Designing a minibinder against an OsmC-like protein from Bacillota

The surface this binder covers on its target, an OsmC-like protein from Bacillota, spans an exposed loop near the start of the chain, a face of strands that mixes hydrophobic and charged side chains, and the end of a C-terminal helix. Every structure and outcome described here is computed, and none is measured.

The target sequence is: MNNIIKNKIVKTSISLEEYIPFKVLIDRKNEPVKYLSYSKDKTSLLEIAVGITSCFISRITLLLSKEYDINNDRLNIDGYEIGDLIINDELKSSCSYFKTHLYEDGIKIVILEEKVFKYIKMDRLYVGLSELNNIVEICLCQLTPDEVKHIKNELDHQ

The starting binder, 66 residues long, is: SEEELADEVLAEKLEEFRRNGGGNREVSIEKALKRLKRLRDSGKISDEVARRSNRRFIKLLSQYSQ

The two are predicted to dock like this:
Amino acid sequence: MNNIIKNKIVKTSISLEEYIPFKVLIDRKNEPVKYLSYSKDKTSLLEIAVGITSCFISRITLLLSKEYDINNDRLNIDGYEIGDLIINDELKSSCSYFKTHLYEDGIKIVILEEKVFKYIKMDRLYVGLSELNNIVEICLCQLTPDEVKHIKNELDHQ
Amino acid sequence: SEEELADEVLAEKLEEFRRNGGGNREVSIEKALKRLKRLRDSGKISDEVARRSNRRFIKLLSQYSQ
Repeated sequence: MNNIIKNKIVKTSISLEEYIPFKVLIDRKNEPVKYLSYSKDKTSLLEIAVGITSCFISRITLLLSKEYDINNDRLNIDGYEIGDLIINDELKSSCSYFKTHLYEDGIKIVILEEKVFKYIKMDRLYVGLSELNNIVEICLCQLTPDEVKHIKNELDHQ
Repeated sequence: SEEELADEVLAEKLEEFRRNGGGNREVSIEKALKRLKRLRDSGKISDEVARRSNRRFIKLLSQYSQ
């Protein structure tokens, strides 16, 4: 079961690279990583890098999402805990796919069709968790228009 | 041809990925992307070929388990 560290300020940044929709970098000590990977039939690939020793998330990369929808609303997360997340479940590289939702100022990646019980906020990154602390969704909020434009452009070229 | 140059890069990076036990998909994709961008920037392949080749590699690696 994943564990929550409450009241920890975690700094993140968003990297906008050519040919990549987005990459979120979390400020961590440098260490080897293992991956939680979500993919489906050459249509999607999301990878979450987790430190082998620390079990903290160090990166989240959306590499491929051939299908996504557009929502003409802002992505608002009203209830959250500022903190960090320790990944100590079995690092399951599943063949599960995800759903990508683009908003006016954000992007949401839905990994599980479950109710989100709580959000952990790490800067502009929000991780939505189930009652059992499984990762349900990944949200980037308060993206600038240029950040959204980049993400949309790269998704449209897939 | 442009496609042949790009295919050589992808074959090399796929072989490296497999030799390393298939554990670092993102790293392999980044390395392949750097090589494709180098070919594009030197004028040997177009932006479209680089993008298409990058997509093909990501799709190929998306089928491998960790």

The binder meets the target mainly through its second and third helices. Each round makes replacements in the working design, the best binder so far, and is compared with it. Replaced residues always belong to the binder.

Q: What happens with Glu26 to Asp in the second helix and Ser62 to Ala in the third?

A: The variant ranks about the same, so the working design stays. Glu26 forms salt bridges with the target's Lys23 and Arg59. The shorter Asp keeps only the Arg59 bridge and hydrogen-bonds to the target's Tyr35. Ala62 still rests on the target's Leu45, without serine's backbone hydrogen bond to the target's Ser39.

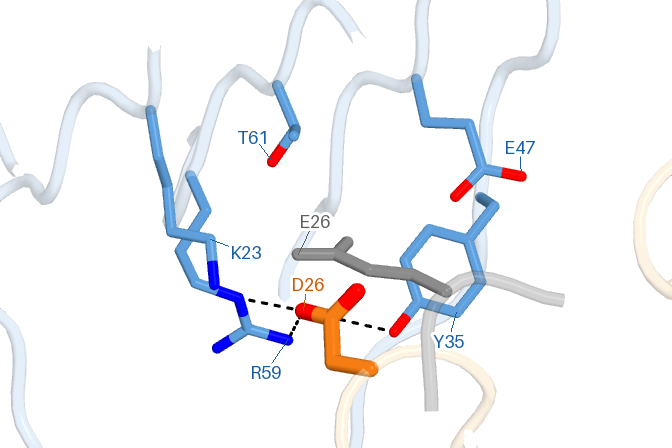
Glu26 to Asp near the target's Lys23, Tyr35 and Arg59, with the old side chain gray, the new one orange and target residues blue. Each close-up shows one of several predicted models, with close polar atoms joined by dashes; some don't hold up in repeat predictions, and the text doesn't count them.

Q: How about Glu26 to Asp with three third-helix replacements, Ala50 to Val, Asn54 to Tyr and Ile58 to Val?

A: The prediction is essentially level, and nothing is kept. The binder shifts, with Asp26 still paired to the target's Arg59 and Val50 touching the target's Tyr19 as alanine did. Tyr54 trades that ring for the target's Ile20 and Leu63, while the smaller Val58 loses the target's Leu64. Gains and losses may cancel.

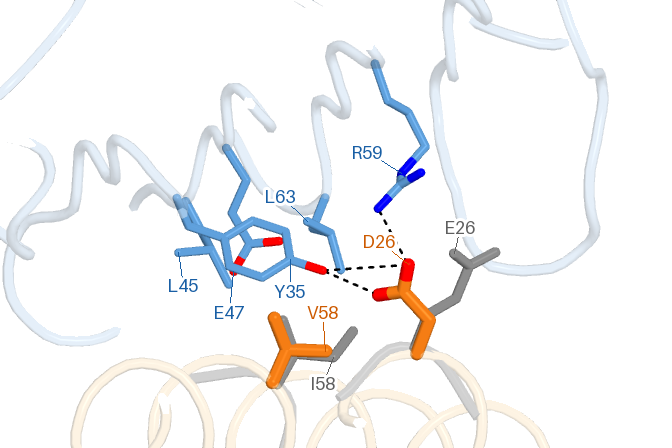
Glu26 to Asp and Ile58 to Val, with the target's Tyr35, Leu45, Arg59 and Leu63.

Q: What comes of Arg51 to Val and Asn54 to Leu, both in the third helix?

A: This pair is predicted to bind far worse, and the binder has no reliable placement. Both original residues lie against the target's Tyr19, and Arg51 also reaches its His157 and forms a salt bridge with its Glu154. Valine has neither that length nor that charge, a plausible cause, though Leu54 may contribute.

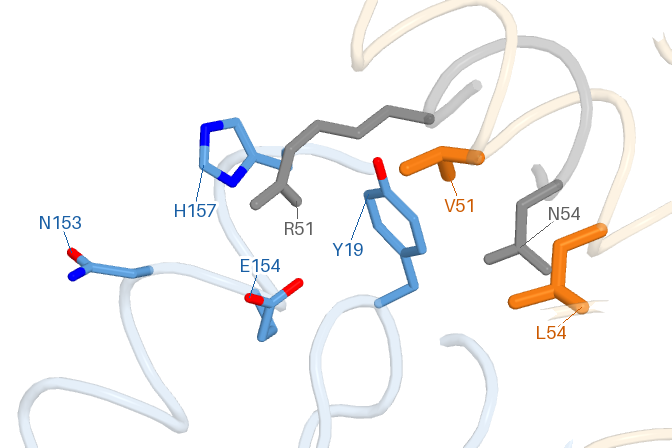
Arg51 to Val and Asn54 to Leu beside the target's Tyr19, Glu154 and His157.

Q: Next, what about Glu26 to Arg, Leu33 to Phe, Lys59 to Trp and Gln63 to Asn?

A: The variant ranks lower, and its position is uncertain. Arg26 puts a positive charge where glutamate paired with the target's Lys23 and Arg59, which could repel them. The other replacements alter side chains that lay against the target's Tyr19, Ile20, Lys42 and Leu64, so the cause is not isolated.

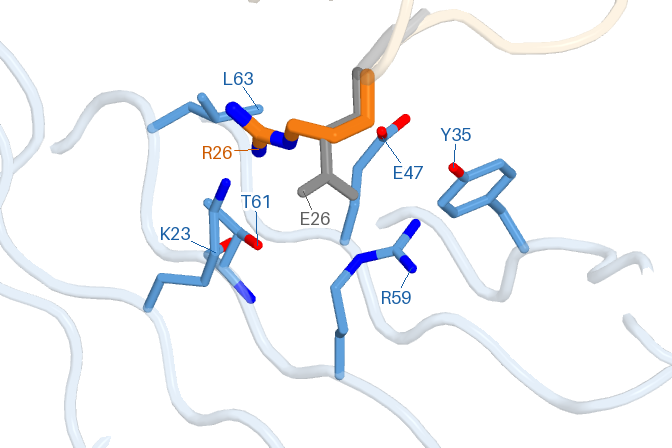
Glu26 to Arg among the target's Lys23, Tyr35, Glu47 and Arg59.

Q: How do Lys37 to Val, Arg51 to Asn, Arg55 to His and Gln63 to Tyr fare?

A: They come out far behind in the prediction, which finds no dependable binding arrangement. Three long, basic side chains go at once: Lys37 from the target's Glu18, Arg51 from its Glu154, and Arg55 from its His157 and Gln158. Shorter residues may not span those gaps. The effect of Tyr63, where glutamine touched the target's Lys42, is unknown.

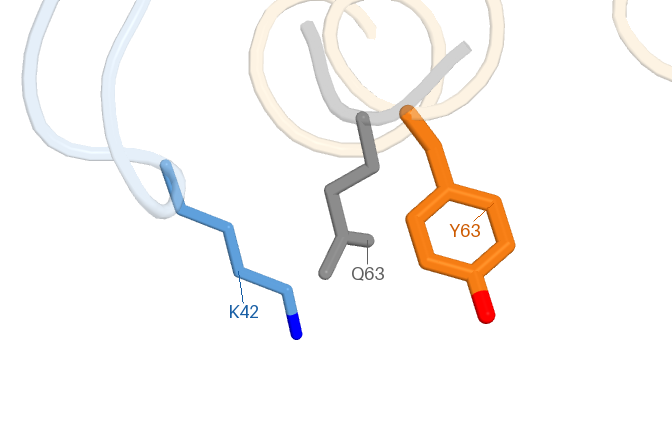
Gln63 to Tyr next to the target's Lys42.

Q: What do Arg40 to Gln in the second helix and Asp47 to Ser in the third do?

A: Together they are computed to be strongly unfavorable, leaving the placement unresolved. Both original residues hydrogen-bond to the target's Tyr19, and Arg40 forms a salt bridge with its Glu18. Neutral glutamine cannot make that bridge and serine is shorter than aspartate, so the hold on this loop probably weakens.

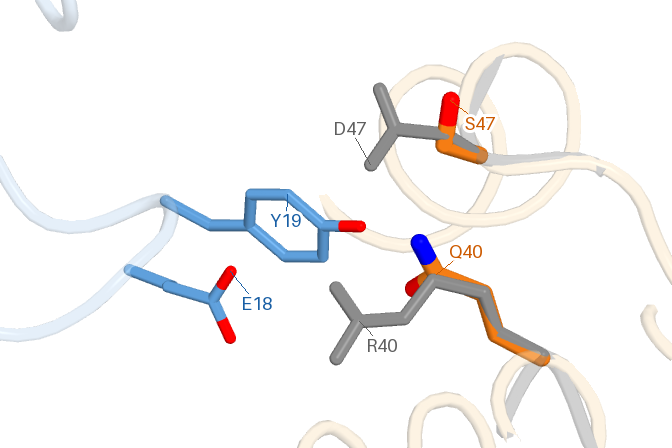
Arg40 to Gln and Asp47 to Ser by the target's Glu18 and Tyr19.

Q: And Leu33 to Arg in the second helix, with Arg55 to Tyr in the third?

A: The pair is predicted to boost binding greatly and becomes the working design. Arg33 keeps leucine's packing against the target's Tyr19 and Ile20, and adds a salt bridge to its Glu17 and a hydrogen bond to the backbone of its Glu18. Arginine suits this spot, offering a greasy stem for the hydrophobic residues and a charged tip for the acid.

Arg55 touched only the target's His157 and Gln158. Tyr55 lays its ring against the target's Tyr19, Pro21 and Gln158, and hydrogen-bonds to Glu154 and the backbone of Tyr19 and Ile20. Both replacements engage the same loop, and either or both may explain the gain.

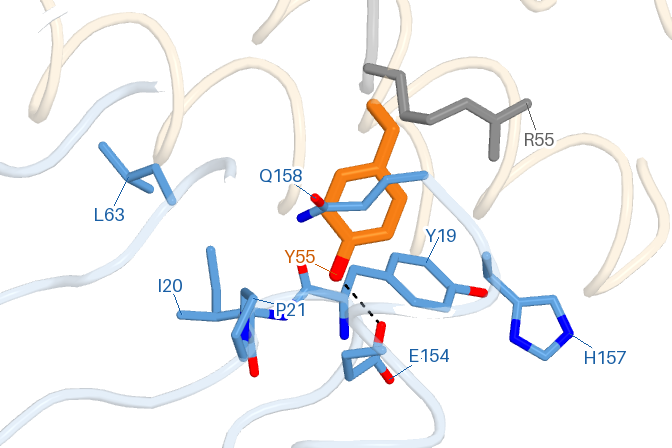
Arg55 to Tyr with the target's Tyr19, Ile20, Pro21, Glu154 and Gln158.

Q: What follows from Arg25 to Trp, Arg40 to Tyr, Tyr55 to Lys and Gln66 to Arg?

A: The variant ranks far lower and cannot be placed with confidence. Uncharged rings replace the arginines paired with the target's Glu47 and Glu18, and position 55 gives up its ring. Any of these losses could matter. Gln66, at the binder's tail, had touched the target's Tyr35 and Ser37.

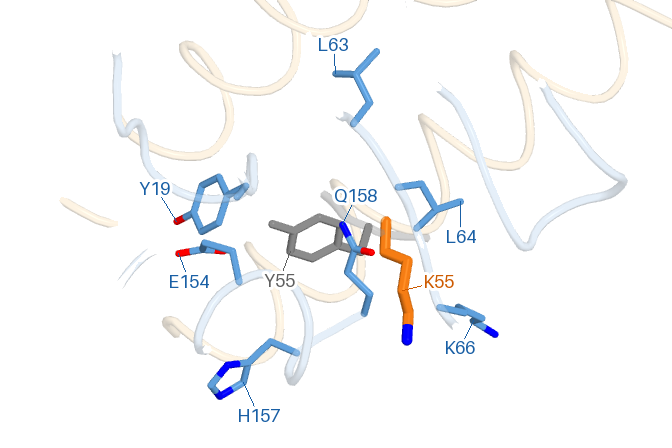
Tyr55 to Lys near the target's Tyr19, Glu154, His157 and Gln158.

Q: How does the third helix take Lys59 to Phe and Ser62 to Arg?

A: Predicted binding is much worse. Phe59 keeps lysine's contacts with the target's Lys42 and Leu64 and adds its Leu45. Arg62 exchanges a hydrogen bond to the target's Lys42 backbone for a salt bridge with its Glu47. The binder shifts, however, and its Ile29 leaves the target's Leu63. The larger side chains may displace it, though the contacts alone do not explain so large a drop.

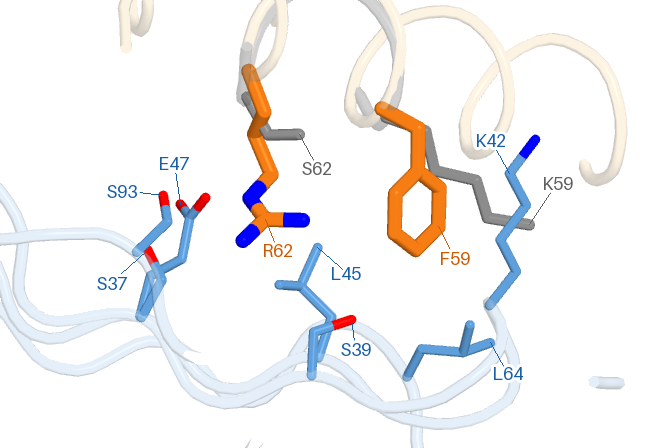
Ser62 to Arg and Lys59 to Phe with the target's Lys42, Leu45, Glu47 and Leu64.

Q: What is the result of Asn24 to Phe, Asp47 to His, Arg51 to Met and Ile58 to Pro?

A: This set falls far behind in the prediction, with no trustworthy placement. Asn24, in a binder loop, touched the target's Tyr35, and Asp47 hydrogen-bonded to its Tyr19. Met51 cannot form a salt bridge with the target's Glu154. Proline may also disrupt the third helix where Ile58 met the target's Leu63 and Leu64.

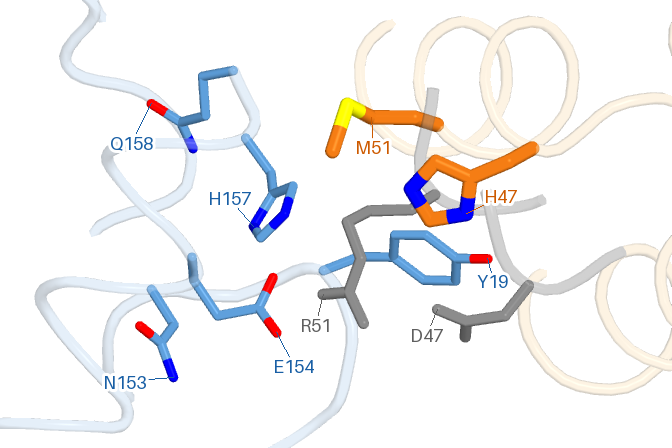
Arg51 to Met and Asp47 to His near the target's Tyr19, Glu154 and His157.

Q: What about Ala50 to Leu with Tyr55 to Lys?

A: These are predicted to diminish binding sharply. Leu50 touches the target's Tyr19, as alanine did. Lys55 falls back to the target's His157 and Gln158, much like the original arginine, and loses all of tyrosine's contacts with the loop. That points to the value of Tyr55, although the bulkier Leu50 could share the blame.

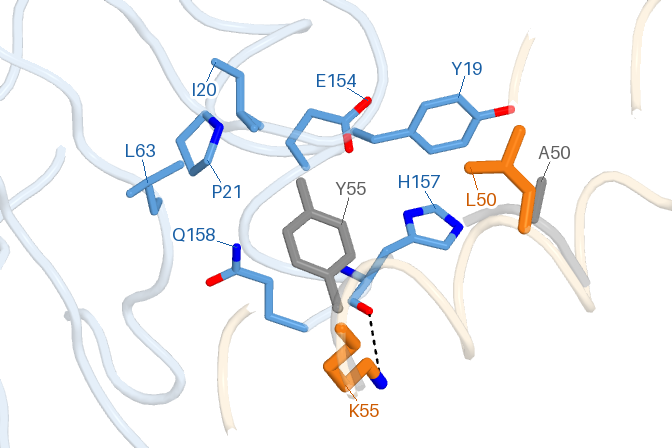
Tyr55 to Lys and Ala50 to Leu with the target's Tyr19, Ile20, Pro21 and Gln158.

Q: How do Lys37 to Arg and Arg51 to Ala compare with the working design?

A: They rank far lower, and no clear binding position emerges. Arg37 retains the charge with which lysine paired with the target's Glu18. Ala51 removes most of a side chain that contacted the target's Tyr19, Glu154 and His157, making it the likelier, but unproven, cause.

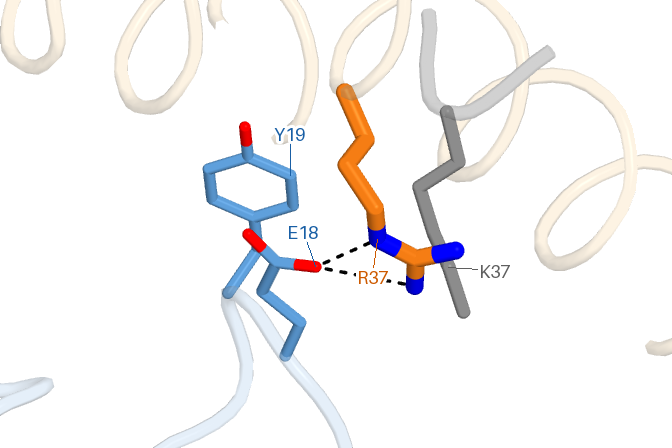
Lys37 to Arg beside the target's Glu18 and Tyr19.

Q: What happens with Lys37 to Pro, Arg40 to Pro, Arg51 to Tyr and Gln63 to Tyr?

A: The combination is computed to be highly unfavorable, and the binder's placement is in doubt. It removes both positive partners of the target's Glu18 and the partner of its Glu154. Two prolines probably distort the second helix as well, obscuring any effect of Tyr63 near the target's Asp41 and Lys42.

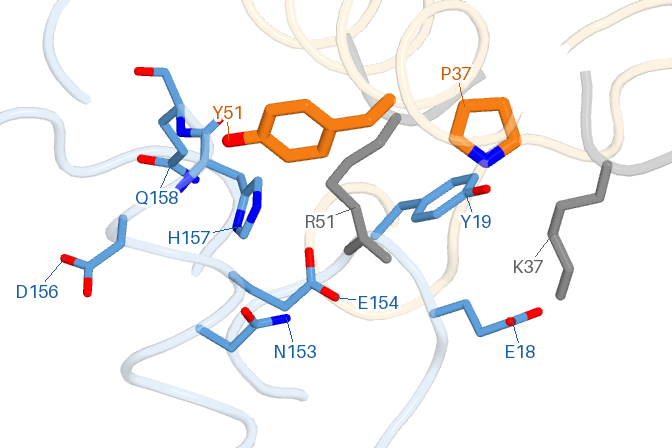
Arg51 to Tyr and Lys37 to Pro with the target's Glu18, Tyr19, Glu154 and His157.

Q: And Glu26 to Tyr, Arg33 to Val, Lys37 to Asn and Arg51 to Tyr?

A: This variant is predicted to bind far worse, without a convincing docked position. Each replacement neutralizes a salt-bridging residue, whose target partners were Arg59, Glu17, Glu18 and Glu154 respectively. The combined loss of charge pairing is a reasonable explanation.

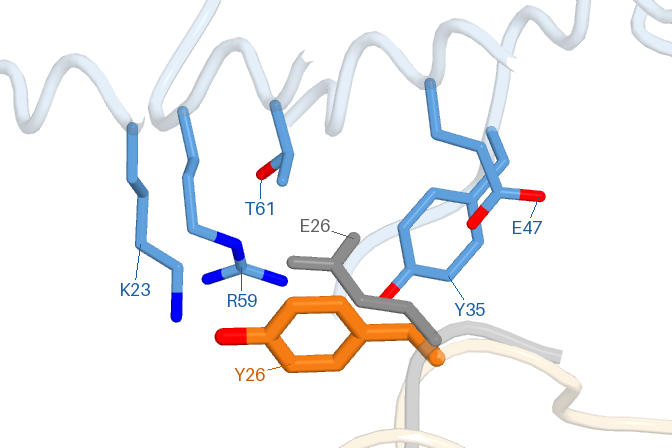
Glu26 to Tyr near the target's Lys23, Tyr35, Glu47 and Arg59.

Q: What comes of Glu2 to Gln, Arg25 to Pro, Ile58 to Leu and Ser62 to Leu?

A: The variant comes out behind in the prediction. Position 2, in the first helix, has no lasting target contact either way. Leu58 preserves contact with the target's Leu63 and Leu64, and Leu62 lies against its Lys42 and Leu45. Pro25 only grazes the target's Glu47, losing arginine's salt bridge there and its hydrogen bond to the target's Ser37, which may outweigh the added packing.

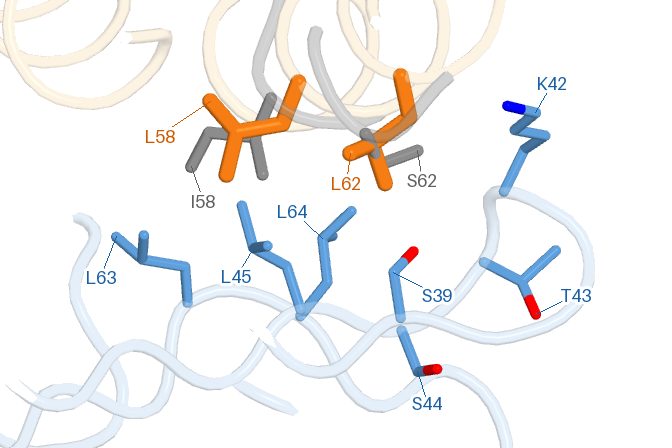
Ser62 to Leu and Ile58 to Leu with the target's Lys42, Leu45, Leu63 and Leu64.

Q: How does the second helix respond to Arg25 to Asn and Arg33 to Met?

A: The pair ranks much lower. Asn25 makes a hydrogen bond to the target's Glu47 in place of a salt bridge. Met33 still touches the target's Tyr19 but loses its Glu17, Glu18 and Ile20. Neutral side chains appear to be poor substitutes beside these acids, though the two effects cannot be separated.

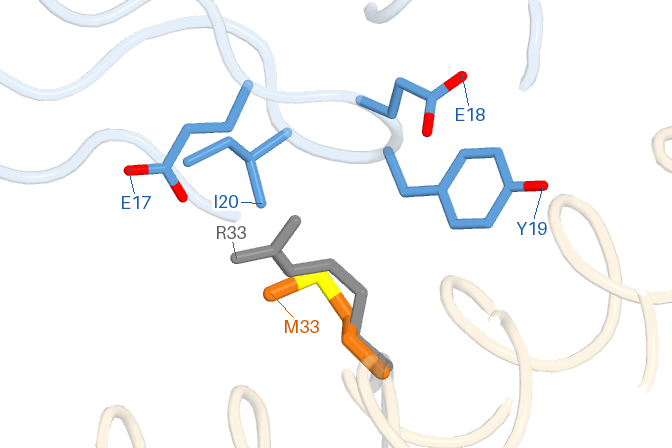
Arg33 to Met along the target's Glu17, Glu18, Tyr19 and Ile20.

Q: What do Glu30 to Asp, Asn54 to Phe, Ile58 to Ala and Gln63 to Asp do?

A: They are predicted to bind better, and all four enter the working design. Asn54 contacted only the target's Tyr19, whereas Phe54 spans its Tyr19, Ile20 and Leu63, a hydrophobic patch suited to a ring. Ala58, a helical turn away, has only slight contact and may leave room for that ring as the binder shifts. Asp30 remains near the like-charged target Glu17, and Asp63 loses glutamine's contacts with the target's Asp41 and Lys42. Phe54 is the most plausible contributor, but Tyr54 brought no net gain in an earlier combination, so context may matter.

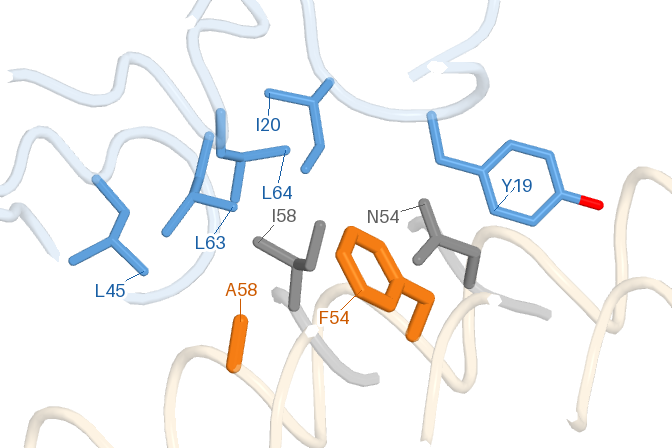
Asn54 to Phe and Ile58 to Ala with the target's Tyr19, Ile20, Leu45 and Leu63.

Q: What about Lys37 to Arg with Phe54 to Met?

A: The pair is computed to be very unfavorable and is not kept. The binder shifts, and Arg37 keeps the salt bridge to the target's Glu18 but loses lysine's packing on Glu18 and Tyr19. Met54 reaches only the target's Tyr19, giving up Ile20 and Leu63. This fits a role for the ring, but Arg37 also appeared in an earlier losing pair and may contribute.

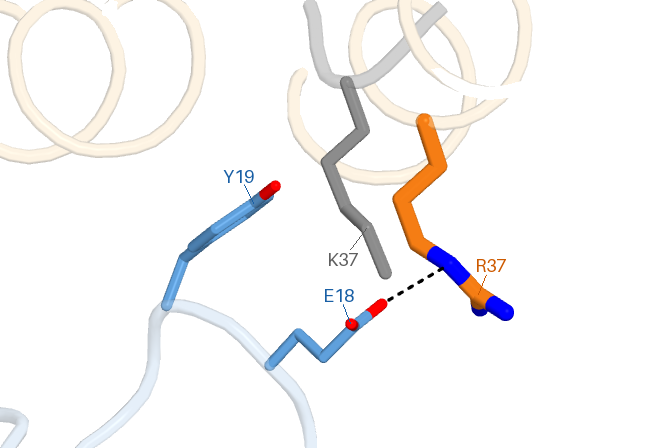
Lys37 to Arg next to the target's Glu18 and Tyr19.

The best design overall carries Arg33 and Tyr55 from round 7 and Asp30, Phe54, Ala58 and Asp63 from round 17. It ranks far higher than the start, and its interface is predicted with confidence.

Its sequence is: SEEELADEVLAEKLEEFRRNGGGNREVSIDKARKRLKRLRDSGKISDEVARRSFYRFAKLLSDYSQ

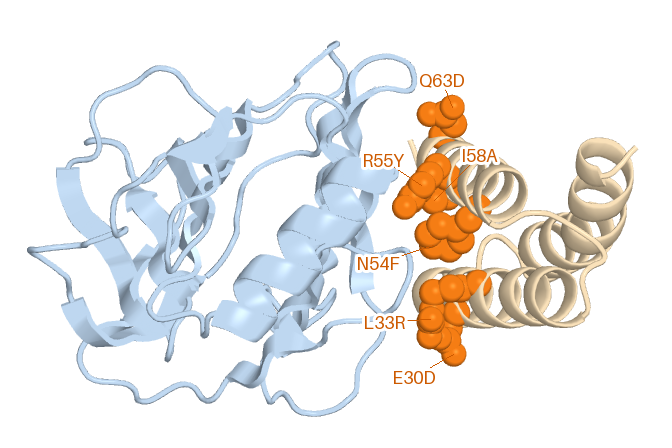
The final complex, with the target pale blue, the binder pale orange and side chains that differ from the start as orange spheres.

So what does this target want from a binder? The predictions favor surrounding the target's Tyr19 and its loop from both helices. On the second helix, that means long, positive side chains: Arg33 for the target's Glu17, and Lys37 and Arg40 for its Glu18. On the third, they favor aromatic Phe54 and Tyr55 against the target's Tyr19 and nearby hydrophobic residues, with Asp47 supplying a hydrogen bond and small alanines at 50 and 58. Arg51 links the target's Tyr19 to its Glu154, and every variant replacing it ranks far lower, though none changes it alone.

Over the strands, the predictions favor Arg25 opposite the target's Glu47 and an acid at binder position 26 opposite its Arg59. They disfavor neutralizing or reversing these charges, putting proline in the contacting helices, trading the rings at 54 and 55 for flexible chains, and enlarging positions 59 and 62 together. Because every round combines replacements, these preferences are inferences about individual positions.